# Designing an antibody against ribosomal protein bS20

How does an antibody grip a surface where small hydrophobic patches lie among charged side chains and exposed backbone? Covering nonpolar atoms is generally favorable, but polar groups that lose their water need new partners. This site on the small ribosomal subunit protein bS20 of *Mesomycoplasma hyopneumoniae* poses that problem.

Target sequence: MANIKSKIKSITKMQKARARNNAIKSRVKTAIKKAKIAISTDASNKSDLIAKAHSEISKAKSKGVFHKNKANRKISRLNLFANTYTTPAQ

Starting antibody Fv: VH: EVQLVQSGAEVKKPGESLKISCKGSGYTFTSYLIAWVRQMPGKGLEWMGMIIPGLDFTRYSPSFQGQVTISADKSITTAYLQWSSLKASDTAMYYCARDEVRYGRSLDYWGQGTLVTVSS VL: DIVMTQTPLSSPVTLGQPASISCRSSQSLDSEDVERRLSWLQQRPGQPPRLLIYKLSNRFSGVPDRFSGSGAGTDFTLKISRVEAEDVGVYYCMQRESAPSTFGGGTKVEIK

Co-folded model of the target and the binder:
Amino acid sequence: MANIKSKIKSITKMQKARARNNAIKSRVKTAIKKAKIAISTDASNKSDLIAKAHSEISKAKSKGVFHKNKANRKISRLNLFANTYTTPAQ
Amino acid sequence: EVQLVQSGAEVKKPGESLKISCKGSGYTFTSYLIAWVRQMPGKGLEWMGMIIPGLDFTRYSPSFQGQVTISADKSITTAYLQWSSLKASDTAMYYCARDEVRYGRSLDYWGQGTLVTVSS
Amino acid sequence: DIVMTQTPLSSPVTLGQPASISCRSSQSLDSEDVERRLSWLQQRPGQPPRLLIYKLSNRFSGVPDRFSGSGAGTDFTLKISRVEAEDVGVYYCMQRESAPSTFGGGTKVEIK
């Protein structure tokens, strides 16, 4: 009885952590997509949405959802995307 | 050179489906928006909607939301405008145009137009 | 939606004389990027439209210097300093300040 109760607690704790991490990943994906759309359409709020995406990536890094290298890559790719849309086509 | 080449004229009956195309060349297709513009006979220009092919993102004018579908196939640098059920009031010239957002040269290159005639 | 109202609807002009076309927006185009948000198009008879003026006052490639654009706030003007026969057609203003993009109703320029 006590051993089974302890295992149920452990499983529930793991399920909650996975759900939280997935929610954080989803918020990051959404924020990046919104920023890219705003960049591509030259929306007046594009700077705010870029800042929001950077914030969500950094929060995911702080919470251990992303490794440092993954978070840095996501920020760098978004910044490169923004720079591509400010440079004339060759 | 930048070119947008549209599919040929269509004669259709009410209730039929239709998909017309706009093939871009001479530029990086996924780096620009494609807009669709309607011109009814003897009338002005109406912005219908657009696609960002690189993001697979569409935006529609409220007047056209739910009336048409805009899509693209990046592998052949082609945007599409399609109807599931045409109406006689869809008779018009349809243009695609490129939106060069970065430097504000919106609708800088236009296709030749596709005439769609819907009649009984 | 931002409504763009053009006047006049028709502008018959003697060859070599100036023409002036007005466009008024239902809302101020007051973002810091107003220059990027207002364009003028020309549609010659039987042809697709072409870009004439972008960012309020910049001529697109291949557009003669007799075309000029100006304006601020809600009021915008396209001027043709000396109308030539090739200038016959319909002229549209277009805004991209607010989604959806919208066109003016058009102004027909014709030779009288």

All structures and binding outcomes here are computed predictions, not laboratory measurements. Numbering is sequential along each chain. Each candidate is made from, and compared with, the best design so far, called the parent.

## The heavy-chain loops and their light-chain neighbors

What happens with heavy-chain Y32K, M50H and R102Y plus light-chain R37H? In the parent, the first three respectively touch target A89, graze T41, and lie against Y85 and T86, while light-chain R37 forms a salt bridge with target D42. The edits are predicted to impair binding. No reliable pose emerges, so losing the salt bridge is only one possible cause.

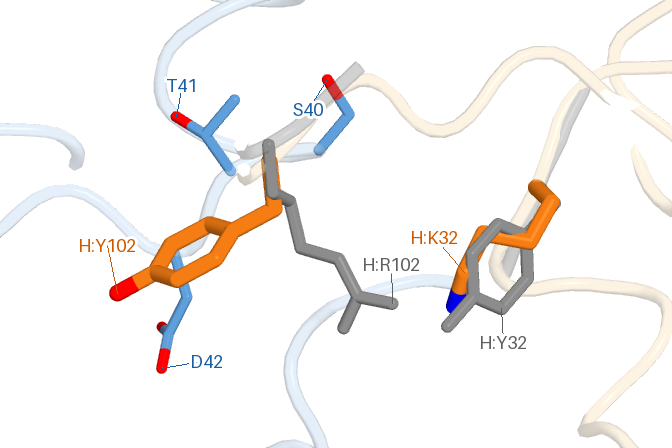
Heavy-chain R102Y and Y32K, with the parent overlaid on the new pose: old side chains gray, new ones orange, and target S40, T41 and D42 blue. Each close-up shows one of several predicted models, with close polar atoms joined by dashes; some don't hold up in repeat predictions, and the text doesn't count them.

Do heavy-chain T30V and L33M matter, when the threonine only brushes target Y85 and the leucine target S40 and T41? Predicted affinity hardly changes, and the parent stays. The methionine rests on target T41, but light-chain bonds to target D42 are lost, perhaps offsetting it.

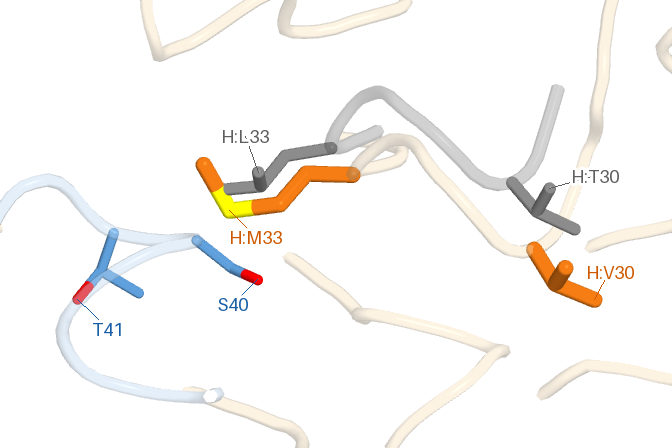
Heavy-chain L33M and T30V with target S40 and T41.

What about heavy-chain S31E and I52L, replacing a serine that grazes target Y85 and an isoleucine against target S40? The pair is predicted to destabilize the complex. The antibody cannot be placed with confidence, so contacts offer no explanation.

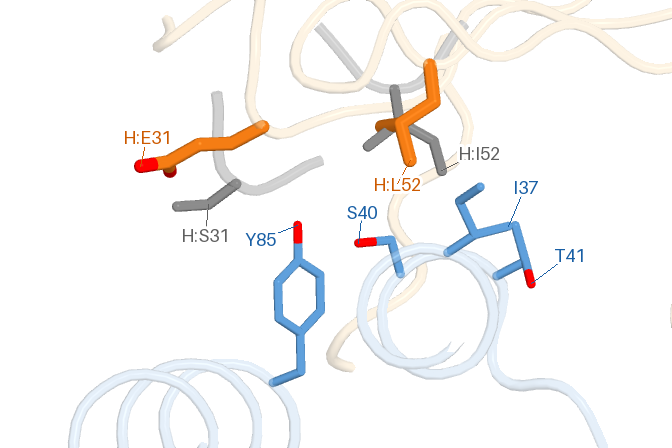
Heavy-chain I52L and S31E with target I37, S40, T41 and Y85.

How do heavy-chain S31W, L33H, M50T and R59V fare? Between them, the old residues skim target I37, S40, T41 and Y85. Predicted affinity decreases, and the pose is uncertain. These lightly engaged positions may help shape the loops.

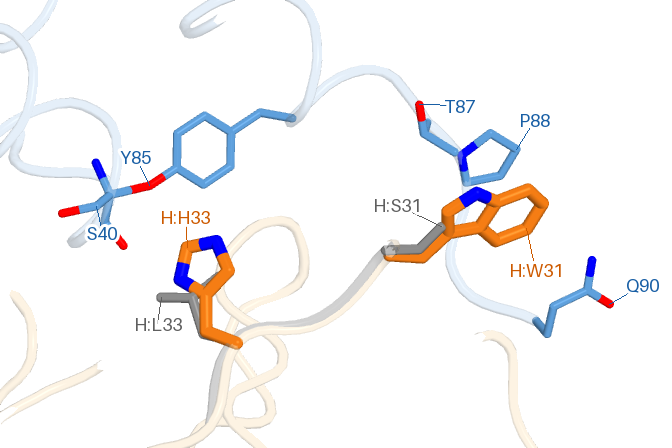
Heavy-chain S31W and L33H, parent overlaid on the new pose, with target S40, Y85, T87 and P88.

What follows from heavy-chain R102D and light-chain R96Q? The first arginine lies along target Y85 and T86, and the second just reaches target T41. The combination is predicted to be harmful. It yields no dependable pose, although both edits make the antibody more negative, which could be unfavorable near target D42.

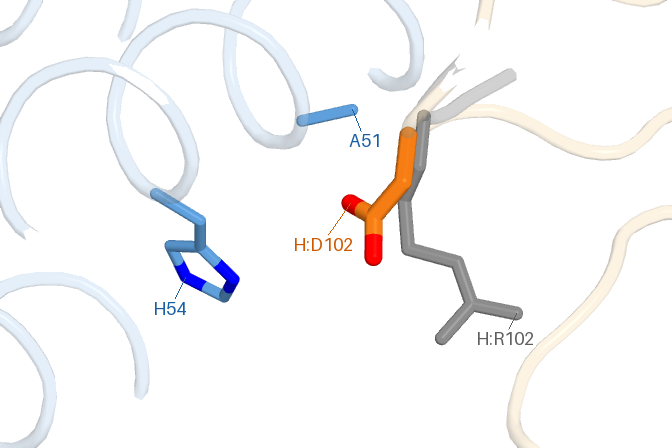
Heavy-chain R102D, parent overlaid on the new pose, with target A51 and H54.

What do heavy-chain G54R and V101T do? The glycine has no steady partner, while the valine sits against target T41 and D42. Predicted affinity increases greatly, and this candidate becomes the parent. Heavy-chain R54 reaches target F81, and heavy-chain T101 keeps contact with target T41 while hydrogen bonding to the backbone of target S40. Arginine plausibly covers unused aromatic surface, and threonine adds a hydroxyl within roughly valine's shape. Either edit, or both, could be responsible.

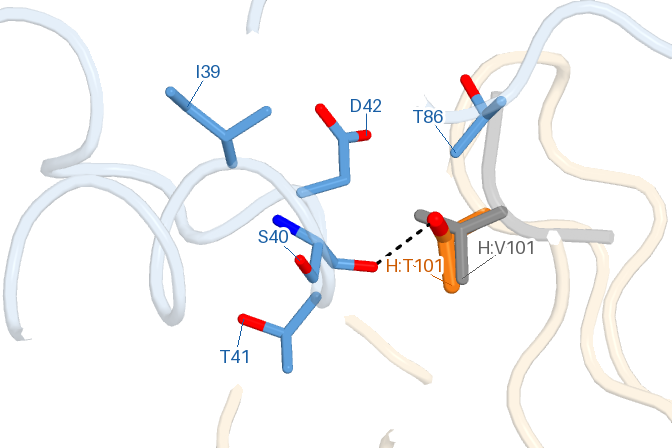
Heavy-chain V101T with target I39, S40, T41, D42 and T86.

## The rim of the interface

Can heavy-chain I34L and light-chain V34I make a difference from positions with no lasting target contact? They are predicted to be harmless but bring no gain, and are not kept. Neither new residue engages the target, as might be expected of such conservative swaps.

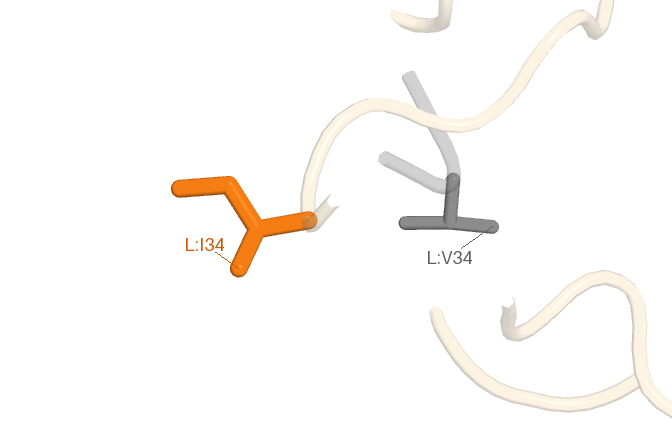
Light-chain V34I, parent overlaid on the new pose, with no target residue close enough to draw.

What comes of heavy-chain S31H and light-chain L38F, where the serine brushes target Y85 and the leucine has no target partner? The pair is predicted to improve binding and is carried forward. The histidine settles against target T84, perhaps through its longer reach. The phenylalanine makes no steady target contact, but could contribute indirectly.

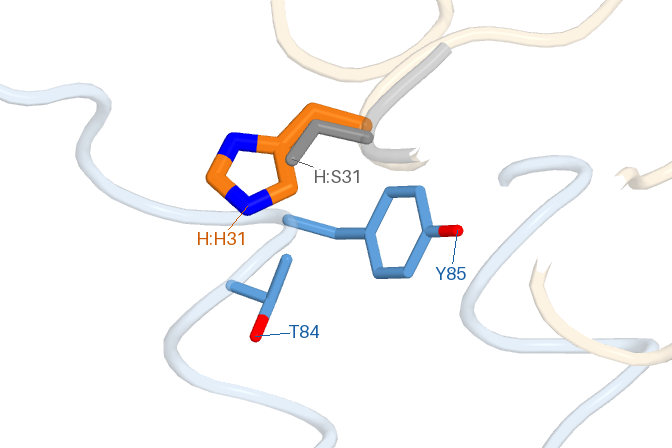
Heavy-chain S31H with target T84 and Y85.

How does heavy-chain I52V combine with light-chain D33Y, E35L and S98G? Only the isoleucine holds steady contacts, with target I37 and S40. Predicted binding stays about level, so the parent remains. The tyrosine touches target S44 and bonds to its backbone, while the smaller valine makes only faint contact. Gain and loss may cancel.

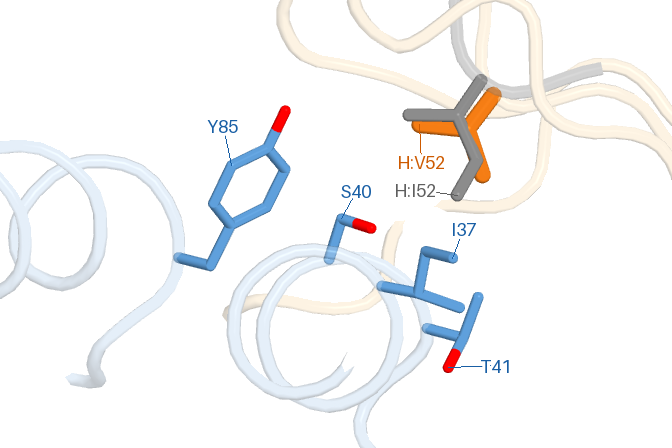
Heavy-chain I52V with target I37, S40, T41 and Y85.

What if light-chain D33Y comes with light-chain E32P, both replacing acids without steady target contacts? The predicted effect is neutral, and neither is kept. The tyrosine meets target S44 and hydrogen bonds to target K46, but light-chain R36 loses its salt bridge to target D42, a possible trade-off.

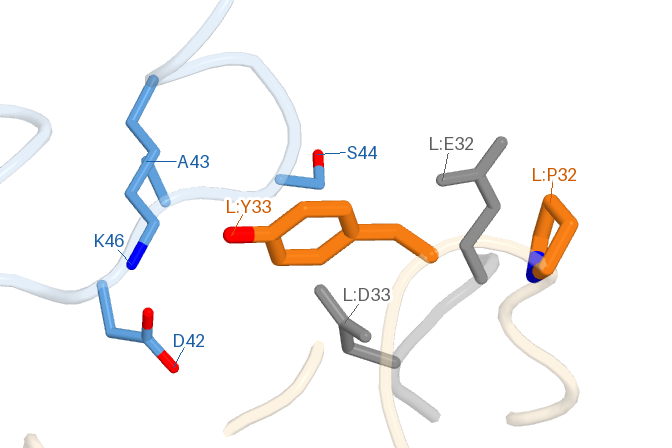
Light-chain D33Y and E32P with target D42, A43, S44 and K46.

## The target's C-terminal region and the loop around its D42

What is the effect of heavy-chain T30K, H31Q, R54Q and R102Q? The threonine grazes target Y85 and the histidine touches target T84. Heavy-chain R54 covers target F81 and bonds to T84, while heavy-chain R102 lies on target Y85 and T86. Predicted affinity probably decreases, and the parent stays. Heavy-chain Q54 and Q102 find hydrogen bonds to target Y85 and the I39 backbone, respectively. However, heavy-chain positions 31 and 54 both release target T84, which may outweigh those gains.

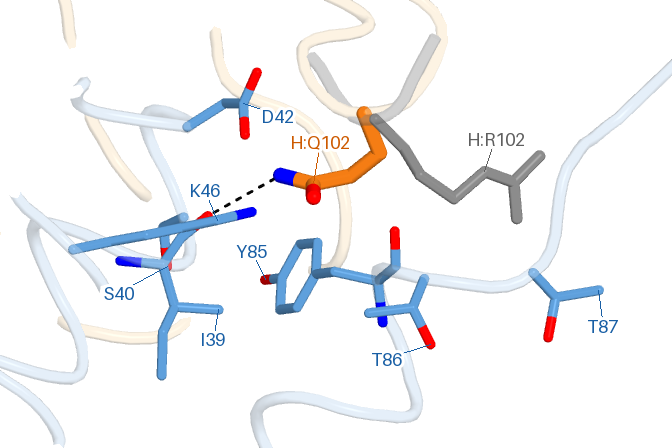
Heavy-chain R102Q with target I39, D42, Y85 and T86.

Where do heavy-chain R54A, D56S and Y103Q lead alongside light-chain R37G? Heavy-chain R54 holds target F81 and T84, the aspartate has no steady partner, and the tyrosine skims target T86. Light-chain R37 bonds to target D42 and touches S44. This set is predicted to destabilize the complex. The pose shifts and the glutamine reaches target P88 and A89, but the alanine and glycine hold nothing. Losing the arginines' contacts is a likely cause.

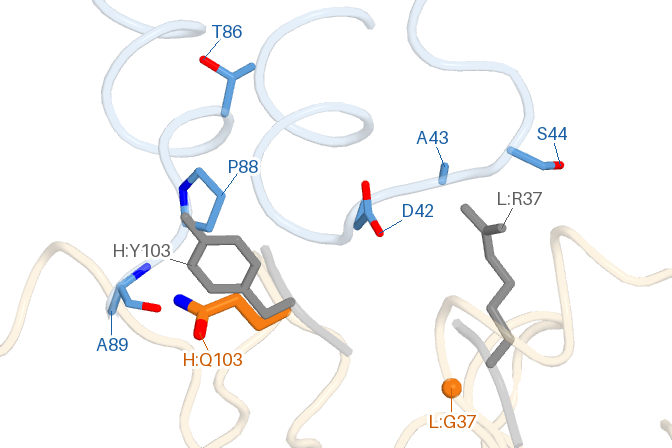
Heavy-chain Y103Q and light-chain R37G with target D42, S44, P88 and A89.

What about heavy-chain G104H with light-chain D33Y, V34E and P100S, all at positions without steady target contacts? Together they are predicted to be helpful, and this candidate becomes the parent. The tyrosine lies across target D42, A43 and S44, bonding to the backbone of D42 and S44, while the histidine grazes target D42 and T87. Earlier candidates carrying this tyrosine showed no gain, so the accompanying edits may seat it differently or contribute themselves.

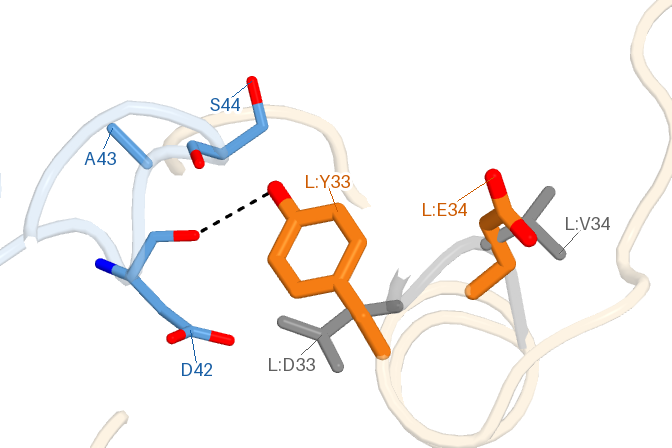
Light-chain D33Y and V34E with target D42, A43 and S44.

How does the complex respond to light-chain Y33L and S98N, replacing that tyrosine on target D42 to S44 and a serine now against target A43? Predicted affinity is essentially unchanged, and the parent is retained. The leucine loses the tyrosine's contacts, the asparagine keeps target A43, and light-chain R37 gains a bond to the target D42 backbone. That bond may compensate, and the tyrosine appears dispensable here.

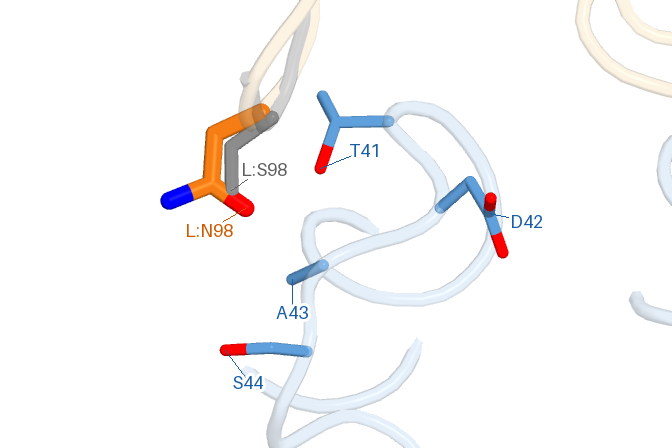
Light-chain S98N with target T41, D42, A43 and S44.

What results from heavy-chain H31I and light-chain S98G, whose old residues rest on target T84 and A43, respectively? They are predicted to impair binding. The isoleucine contacts target T84 and Y85, yet hydrogen bonds from heavy-chain T30 to target Y85 and heavy-chain R54 to target T84 disappear. The glycine only skims target T41 and A43. Lost polar contacts may be responsible, but the glycine is not cleared: it was tolerated earlier when the serine had no contact to lose.

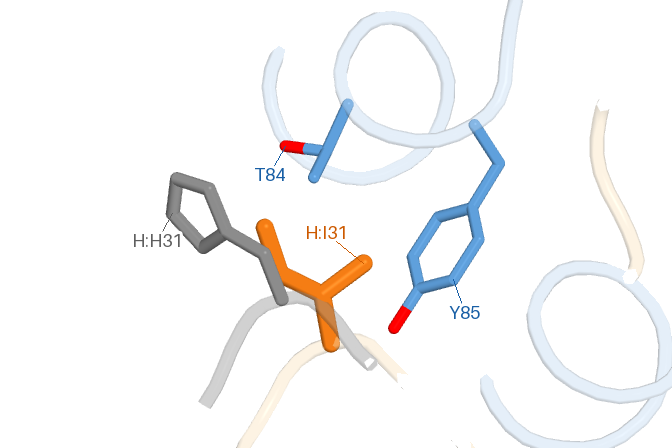
Heavy-chain H31I with target T84 and Y85.

## The whole interface

The best design carries heavy-chain S31H, G54R, V101T and G104H with light-chain D33Y, V34E, L38F and P100S. It is predicted to bind far better than the start, with a confidently modelled interface.

Final sequence: VH: EVQLVQSGAEVKKPGESLKISCKGSGYTFTHYLIAWVRQMPGKGLEWMGMIIPRLDFTRYSPSFQGQVTISADKSITTAYLQWSSLKASDTAMYYCARDETRYHRSLDYWGQGTLVTVSS VL: DIVMTQTPLSSPVTLGQPASISCRSSQSLDSEYEERRFSWLQQRPGQPPRLLIYKLSNRFSGVPDRFSGSGAGTDFTLKISRVEAEDVGVYYCMQRESASSTFGGGTKVEIK

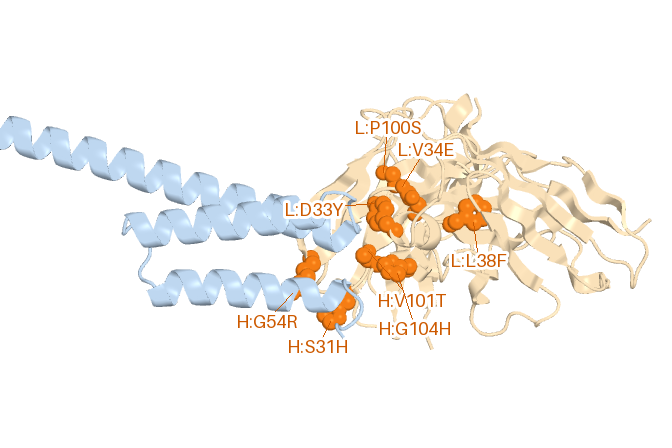
The final complex, with the target pale blue, the antibody pale orange and side chains that differ from the start as orange spheres.

Along target K36 to S40, the predictions favor keeping hydrophobic heavy-chain I52, L55 and F57. From target F81 to P88, they favor side chains that combine reach with polarity: heavy-chain H31, R54 and R102, with heavy-chain Y103 alongside. Around target S40 to S44, they favor a small hydroxyl-bearing residue at heavy-chain 101 and a light-chain arginine paired with target D42. Tyrosine fits at light-chain 33 but seems replaceable.

Because edits always came in groups, these preferences are inferences. The predictions argue against stripping out interface arginines or giving up the hydrogen bond to target T84, and against assuming that a new contact helps before checking what is lost elsewhere.